# Reading an antibody interface with Hfq, substitution by substitution

The target is the RNA-binding protein Hfq from Symbiobacterium thermophilum: MTKASASLQDGFLNLLRRENIPATIYLVNGYQLKGYIRGFDNFTVAVEVDGRVQLVYKHALSTITPARPLPVSVSQIMRAGEGQEVEGEE

The starting binder is an antibody Fv with a heavy (VH) and a light (VL) variable domain: VH: QVQLVQSGAEVKKPGSSVKVSCKASGGTFSNYVDNWVRQAPGQGLEWMGGIFTLSGKTNYAQKFQGRVTITADKSTSTAYMELSSLRSEDTAVYYCARVELPEEDNTNGFDVWGQGTTVTVSS VL: QSVLTQPPSASGTPGQRVTISCSGSSSIIGINTINWYQQLPGTAPKLLIYDNNKRPSGVPDRFSGSKSGTSASLAISGLQSEDEADYYCAAVIISIGLWVFGGGIKLTVL

This is the structural model for those sequences.
Amino acid sequence: MTKASASLQDGFLNLLRRENIPATIYLVNGYQLKGYIRGFDNFTVAVEVDGRVQLVYKHALSTITPARPLPVSVSQIMRAGEGQEVEGEE
Amino acid sequence: QVQLVQSGAEVKKPGSSVKVSCKASGGTFSNYVDNWVRQAPGQGLEWMGGIFTLSGKTNYAQKFQGRVTITADKSTSTAYMELSSLRSEDTAVYYCARVELPEEDNTNGFDVWGQGTTVTVSS
Amino acid sequence: QSVLTQPPSASGTPGQRVTISCSGSSSIIGINTINWYQQLPGTAPKLLIYDNNKRPSGVPDRFSGSKSGTSASLAISGLQSEDEADYYCAAVIISIGLWVFGGGIKLTVL
């Protein structure tokens, strides 16, 4: 059984998705999206803006800023990311 | 409020490189992206790439990937664009253009433009 | 093969209303905001309209923007001689973070 790995990125994205927290997503070219994280994989993030979802390649992303303070610490985000990946192996 | 002042005109030979500077003054935003847009004689505007100055992340139009390098020097508030392996079709006016990233009322556009730098590539 | 397509030229007379168009796919124009830039002869472009229909400070209200489906429009009412310029629409290909400009339209005021 392969053990699951956790990352701060996965925990952060899942928190925004699960808790439906609005975010500002900055692209590396300076474009700003204001909306919601609806999903993600290794290469993309699904962002909903004005009721429409589109995929953004992670290489085009610079920063994701929650519109409100997160209710959890960085440690809690990292633990949530580890839980999201779920185990793994013995 | 911010002004972008670019370096002077350049005449270059094919195969050489050019480096254009763009110095900012008077701005109040700490979060911005400096972009480069060129315009060949009688032609339209063409985005080349940009740099998110706080992170140093760059993004380039595919056409220029491998030939363009965009950098920033925070200590002098100056952005640079270097274009290598110059050809005659690189003759253009090169503009720096800033996307300001205020938390409210962002335009998602090029808010401020430099005056332009004419680059002529000829033998 | 521009992602955003504009006619090459338009004309009008002082005092008239003129409409300048910008066409593209629904995945570009239908989802993304459209900006407009004005470039007066011999000068750098300036932002004229952002977020489809908003004016930066200092832009007269006779400039207005709209967007529908696969088309965006810039309307200029009360046309003046100083409105003679090149006009560019612009958008972002959001998925890859690229800025794109239309080919530009030369507006002549007769």

Numbering runs sequentially along each chain and follows no antibody scheme. Binder residues are marked VH or VL, and all others belong to Hfq.

The site centers on Hfq Tyr26 to Lys34, where two strands are joined by a short loop at Val28 and Asn29. The heavy chain approaches Tyr26, Val28, Gly30 and Gln32. The light chain gathers around Asn29 and Tyr31, and its third complementarity-determining loop, CDR-L3, extends to the strand carrying Gln54 and Tyr57.

All structures and outcomes here are computed predictions, judged at the interface, and none is measured.

## The light-chain loops

The first design combines VL T33L and VL S95M. Here's the takeaway for this pair: predicted binding holds steady. VL Thr33 hydrogen-bonds to Hfq Tyr31 through both its side chain and its backbone, whereas leucine only grazes that residue. VL Met95 keeps the serine's backbone-to-backbone hydrogen bond with Tyr57 and adds packing against Leu55 and Tyr57. Elsewhere, backbone hydrogen bonds to Gln32 and Arg52 appear, and VH Asn106 stops packing against Gln32. Gains and losses may cancel, and the start remains the best design so far.

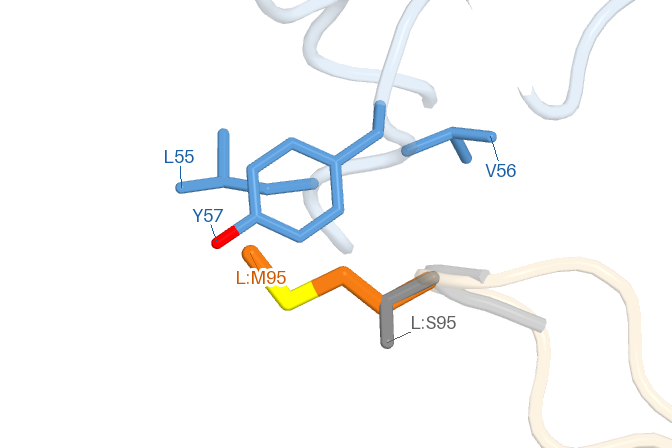
VL S95M is shown with Hfq Leu55, Val56 and Tyr57, with the old side chain in gray, the new one in orange and target residues in blue. Each close-up shows one of several predicted models, with close polar atoms joined by dashes; some don't hold up in repeat predictions, and the text doesn't count them.

The next design makes the substitution VL G97M. For this binder, it is predicted to hinder binding severely. VL Gly97, in CDR-L3, hydrogen-bonds through its backbone to Hfq Asn29. With methionine there, the binder cannot be placed reliably on the target, so there are no new contacts to read. Glycine fits tight spaces and adopts backbone angles that other residues resist, and either property could matter here.

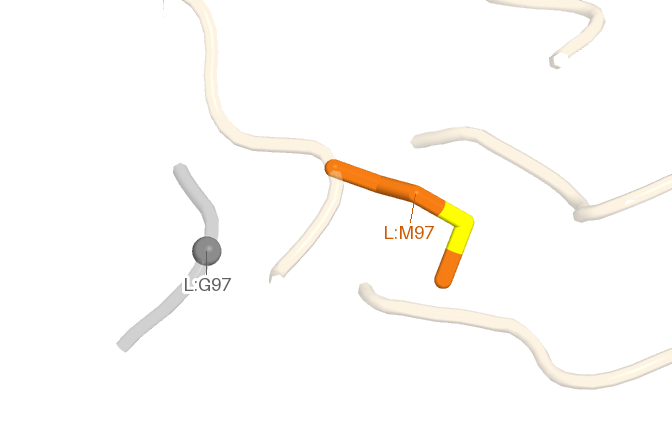
VL G97M is shown with the old binder laid onto the new pose, and no Hfq residue is near enough to be drawn.

## CDR-H3 and the light chain around Hfq Tyr31

VH L101N and VL I94L come together in the following design. The model's output for the pair is impaired binding to the target. VH Leu101 rests against Hfq Tyr26 and Gln32, while VL Ile94 lies against Tyr31, Leu33 and Gln54. The new complex is too uncertain to interpret. Asparagine may offer too little surface or reach, and leucine may branch in the wrong place for the patch that isoleucine fills, but the two effects cannot be separated.

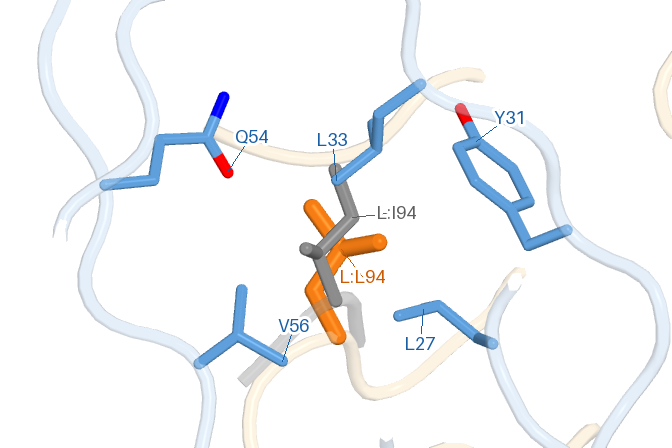
VL I94L is shown with Hfq Leu27, Tyr31, Leu33, Gln54 and Val56.

With VL W99Y in place, the binder is predicted to fall far short of the best design so far. VL Trp99 does two jobs, donating a hydrogen bond to the backbone of Hfq Asn29 and packing against Asn29 and Tyr31. The tyrosine design settles into no dependable pose. Tyrosine is also aromatic, but its ring is smaller and its donor sits elsewhere, so it probably cannot do both jobs at once.

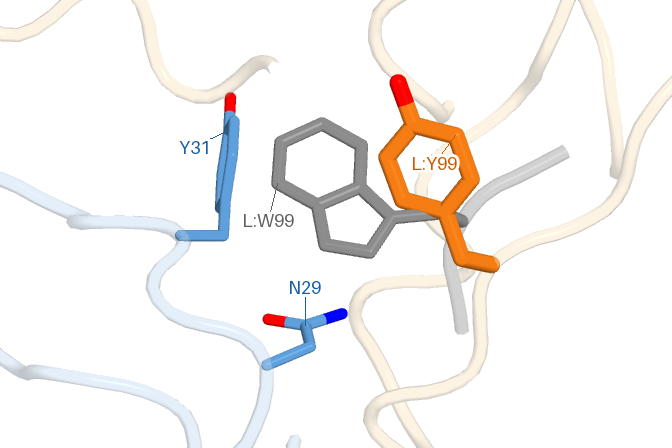
VL W99Y is shown with Hfq Asn29 and Tyr31.

In CDR-H3, the takeaway for VH N108Y is that modelled binding stays about level. VH Asn108 packs against Hfq Tyr31 and Gln32 and hydrogen-bonds to the Gln32 backbone, while the tyrosine keeps no consistent contact. Its neighbors adjust: VH Asp105 gains a backbone hydrogen bond to Lys34 and VH Thr107 bonds to the Gly30 backbone, although VH Asn106 loses its packing against Gln32. The loop seems able to compensate, but with no net gain the asparagine stays.

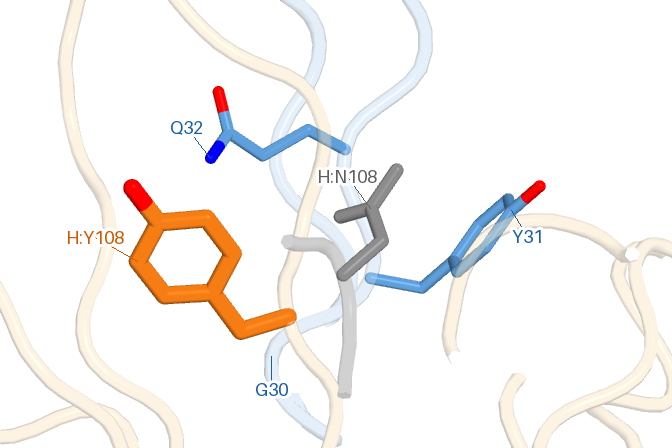
VH N108Y is shown with Hfq Gly30, Tyr31 and Gln32.

For this binder, VL T33I in CDR-L1 is predicted to be binding-neutral. Isoleucine keeps threonine's branched shape but lacks its hydroxyl, and packing replaces the hydrogen bonds to Hfq Tyr31. That tyrosine finds new hydrogen-bond partners in VH Asn108 and VL Asp51 while losing contact with VL Ile94. Such alternative partners may be why the threonine is dispensable. The substitution is not carried forward.

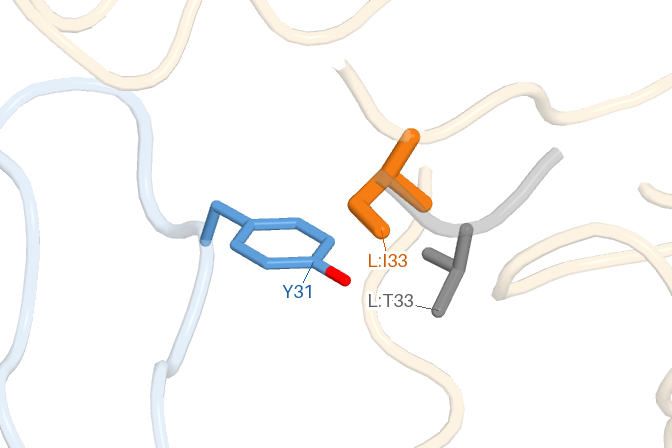
VL T33I is shown with Hfq Tyr31.

Another design carries VL G97Y. The model's output is greatly impaired binding. Where glycine offers a backbone hydrogen bond to Hfq Asn29, tyrosine leaves no trustworthy arrangement of the complex. A flexible methionine and a rigid aromatic ring fare similarly, which suggests that this position lacks room for a large side chain or needs glycine's backbone freedom.

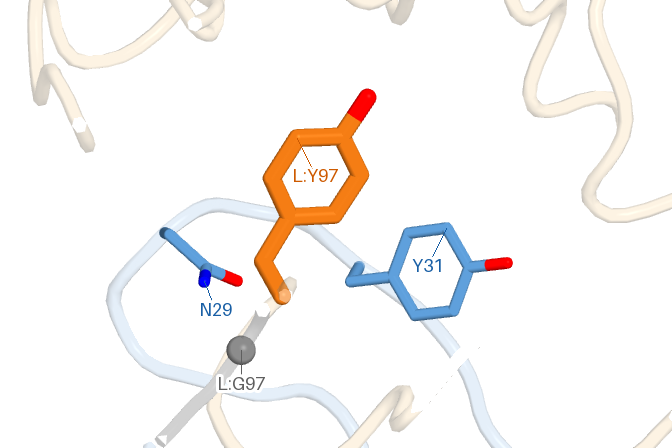
VL G97Y is shown with Hfq Asn29 and Tyr31, with the old binder laid onto the new pose.

With VL V92L in place, the binder is expected to underperform the best design so far by a wide margin. VL Val92 sits against Hfq Tyr31, and the leucine design gives no reliable contacts for comparison. Leucine adds just one carbon, but it also moves the branch point outward. In a snug space, even that conservative change could disturb the packing around Tyr31.

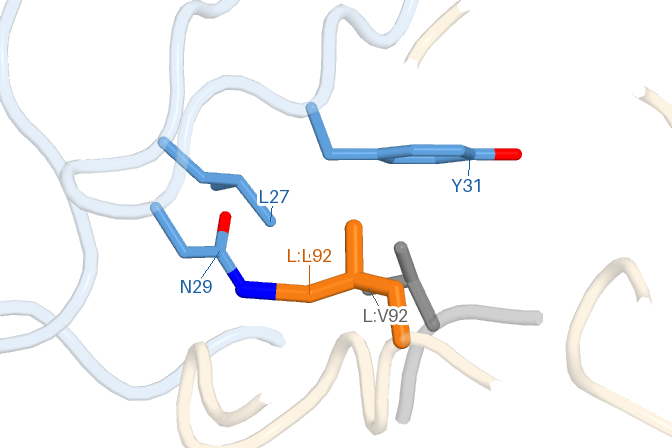
VL V92L is shown with Hfq Leu27, Asn29 and Tyr31.

The next design pairs VH N108Q with VL V92I. Here's the takeaway: predicted binding deteriorates. Both original residues touch Hfq Tyr31, and each substitution adds a carbon. The resulting pose is uncertain. Crowding at VL position 92 would agree with the leucine result, though glutamine might also misplace the amide that bonds to the Gln32 backbone. Neither can be blamed alone, and the start is still the best design so far.

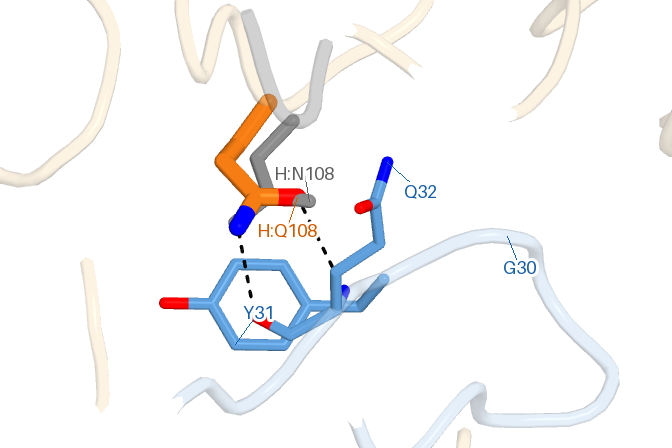
VH N108Q is shown with Hfq Gly30, Tyr31 and Gln32.

## The edge near Hfq Arg52 and Gln54

For this binder, VL I31N is predicted to help binding slightly. VL Ile31, in CDR-L1, only brushes Hfq Arg52 and Gln54, and the asparagine only brushes Gln54, so the contacts do not explain the gain. A small polar side chain may simply suit this polar edge better than a hydrophobic one with little to pack against. This becomes the best design so far, and VL Asn31 is carried forward.

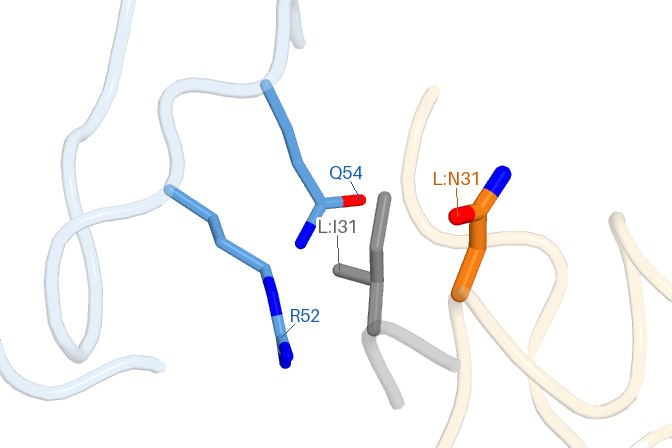
VL I31N is shown with Hfq Arg52 and Gln54.

On that background comes a design with VL N31S and VL I94L. The model reports impaired binding to the target. Beforehand, VL Asn31 lies at the fringe of Hfq Gln54 and VL Ile94 packs against Tyr31, Leu33 and Gln54. Afterward, the binder's placement is unclear. Both designs containing VL I94L lose ground, which casts suspicion on the leucine, although neither tests it alone. Both substitutions are dropped.

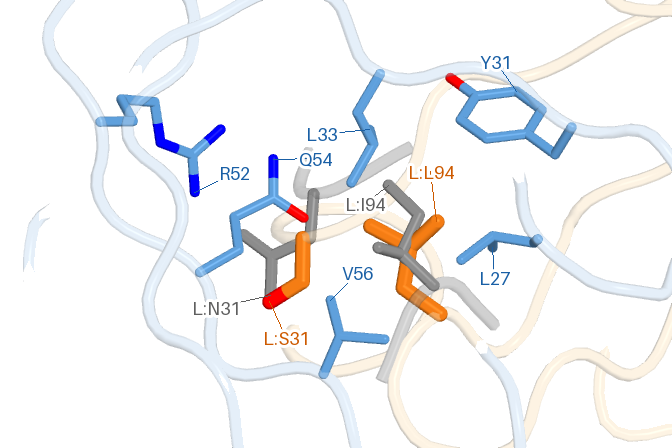
VL I94L and VL N31S are shown with Hfq Leu27, Tyr31, Leu33, Arg52, Gln54 and Val56.

## The flanks at Hfq Tyr26 and Tyr57

With VH L101Q and VL I96E in place, the binder is predicted to outperform the best design so far by a large margin. VH Gln101 retains leucine's packing against Hfq Tyr26 and Gln32, adds contact with Gly30, and hydrogen-bonds to Gln32 and the Gly30 backbone. VL Glu96 lies against Tyr57, as isoleucine does, and also reaches His59 with a hydrogen bond. Nearby, VH Asn108 and VL Ser95 gain packing, while VH Asn106 loses a hydrogen bond to Gln32.

Glutamine and glutamate both have a carbon stem that can pack and a polar tip that can bond. Glutamine's extra length may be what asparagine lacks at VH position 101, but the credit here belongs to the pair, and both are carried forward.

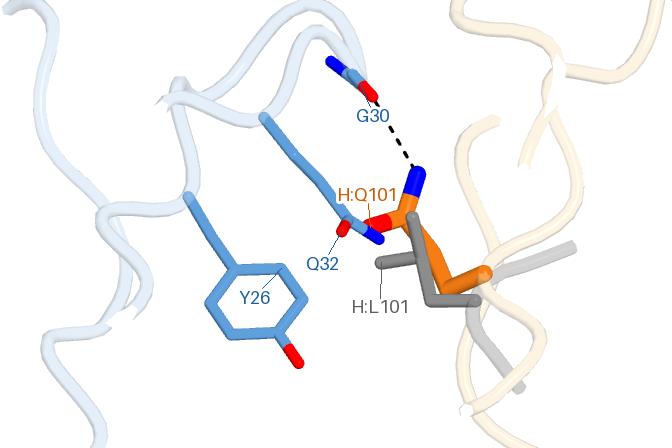
VH L101Q is shown with Hfq Tyr26, Gly30 and Gln32.

In CDR-H2, the takeaway for VH F52T is that computed binding improves slightly. VH Phe52 spans Hfq Tyr26, Val28 and Ser62, whereas threonine touches only Val28. VH Gln101 also loses its packing against Gly30 and its hydrogen bond to Gln32. These losses do not account for an improvement, though a smaller residue might let the loop sit more comfortably. VH Thr52 joins the best design so far.

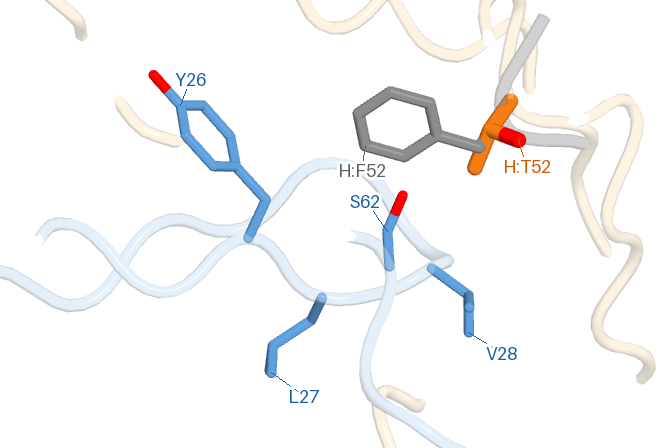
VH F52T is shown with Hfq Tyr26, Leu27, Val28 and Ser62.

## The strand carrying Hfq Tyr31 and Gln32

For this binder, VL T33P is expected to leave binding about the same. Proline trades threonine's hydrogen bond to Hfq Tyr31 for packing against it. VH Lys57 gains contacts with Lys58 and His59, and VH Val33 with Val28, while VL Ile94 loses its packing against Tyr31 and Gln54. As with leucine and isoleucine, the interface appears to absorb the loss of the hydroxyl. Threonine is retained.

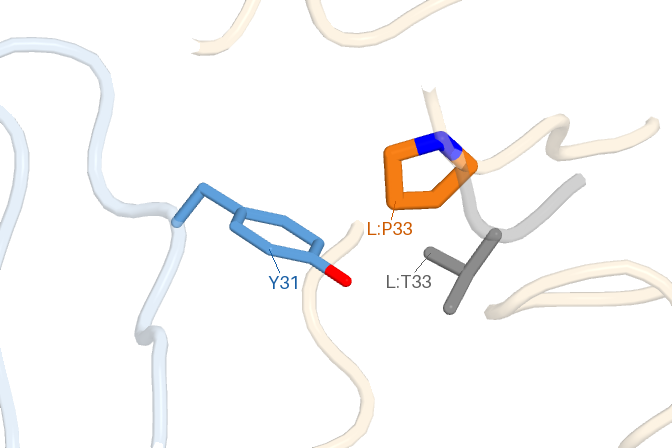
VL T33P is shown with Hfq Tyr31.

For VH N108W, the model's output is severely impaired binding. Tryptophan merely skims Hfq Gln32, giving up asparagine's packing against Tyr31 and Gln32 and its bond to the Gln32 backbone. The heavy chain gains contacts at Tyr26, Val28 and Ser62, but VH Asn106 loses its packing against Gln32, VL Thr33 its bond to Tyr31, and VL Ile94 its contact with Gln54. Tyrosine gives up the asparagine's contacts without penalty in an earlier background, so their loss alone is an unlikely explanation. The larger indole may prevent the loop from compensating. The substitution is set aside.

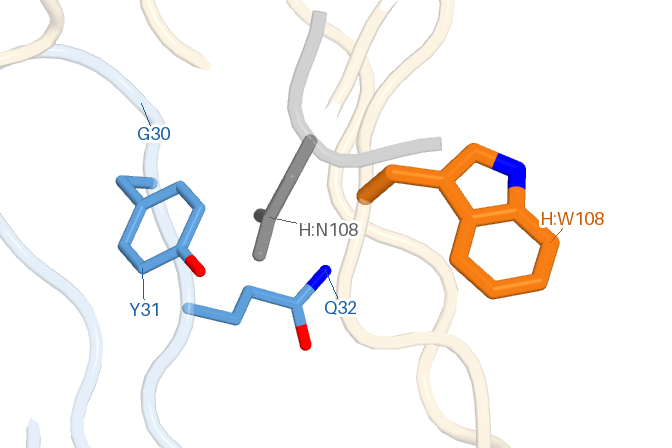
VH N108W is shown with Hfq Gly30, Tyr31 and Gln32.

## The whole interface

The best design overall carries VH F52T, VH L101Q, VL I31N and VL I96E: VH: QVQLVQSGAEVKKPGSSVKVSCKASGGTFSNYVDNWVRQAPGQGLEWMGGITTLSGKTNYAQKFQGRVTITADKSTSTAYMELSSLRSEDTAVYYCARVEQPEEDNTNGFDVWGQGTTVTVSS VL: QSVLTQPPSASGTPGQRVTISCSGSSSIIGNNTINWYQQLPGTAPKLLIYDNNKRPSGVPDRFSGSKSGTSASLAISGLQSEDEADYYCAAVIISEGLWVFGGGIKLTVL

It is predicted to bind far better than the start, with moderate confidence in the modelled interface. In this complex, VL Asn31 hydrogen-bonds to Hfq Arg52 and, through its backbone, to Gln54.

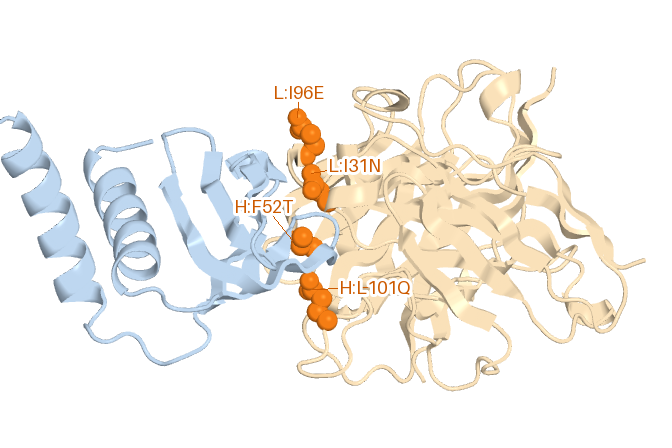
The whole final complex is shown with Hfq in pale blue, the binder in pale orange and the side chains that differ from the start as orange spheres.

Against this target, the predictions favor a closely fitted CDR-L3 around Hfq Asn29 and Tyr31. That means glycine at VL 97, tryptophan at VL 99, a compact valine at VL 92 and probably isoleucine at VL 94. On the heavy-chain side, asparagine at VH 108 bonds to the Gln32 backbone, although tyrosine is tolerated.

Around this core, they favor polar side chains long enough both to pack and to hydrogen-bond. Glutamine at VH 101 reaches the Gly30 backbone and glutamate at VL 96 reaches His59, with a benefit seen only as a pair. Smaller gains come from asparagine at VL 31 and threonine at VH 52, each replacing a hydrophobic residue, while VL 33 accepts several side chains without benefit. The changes to avoid, according to the predictions, are large side chains at VL 97, extra bulk at VL 92, tyrosine's smaller ring at VL 99 and tryptophan at VH 108.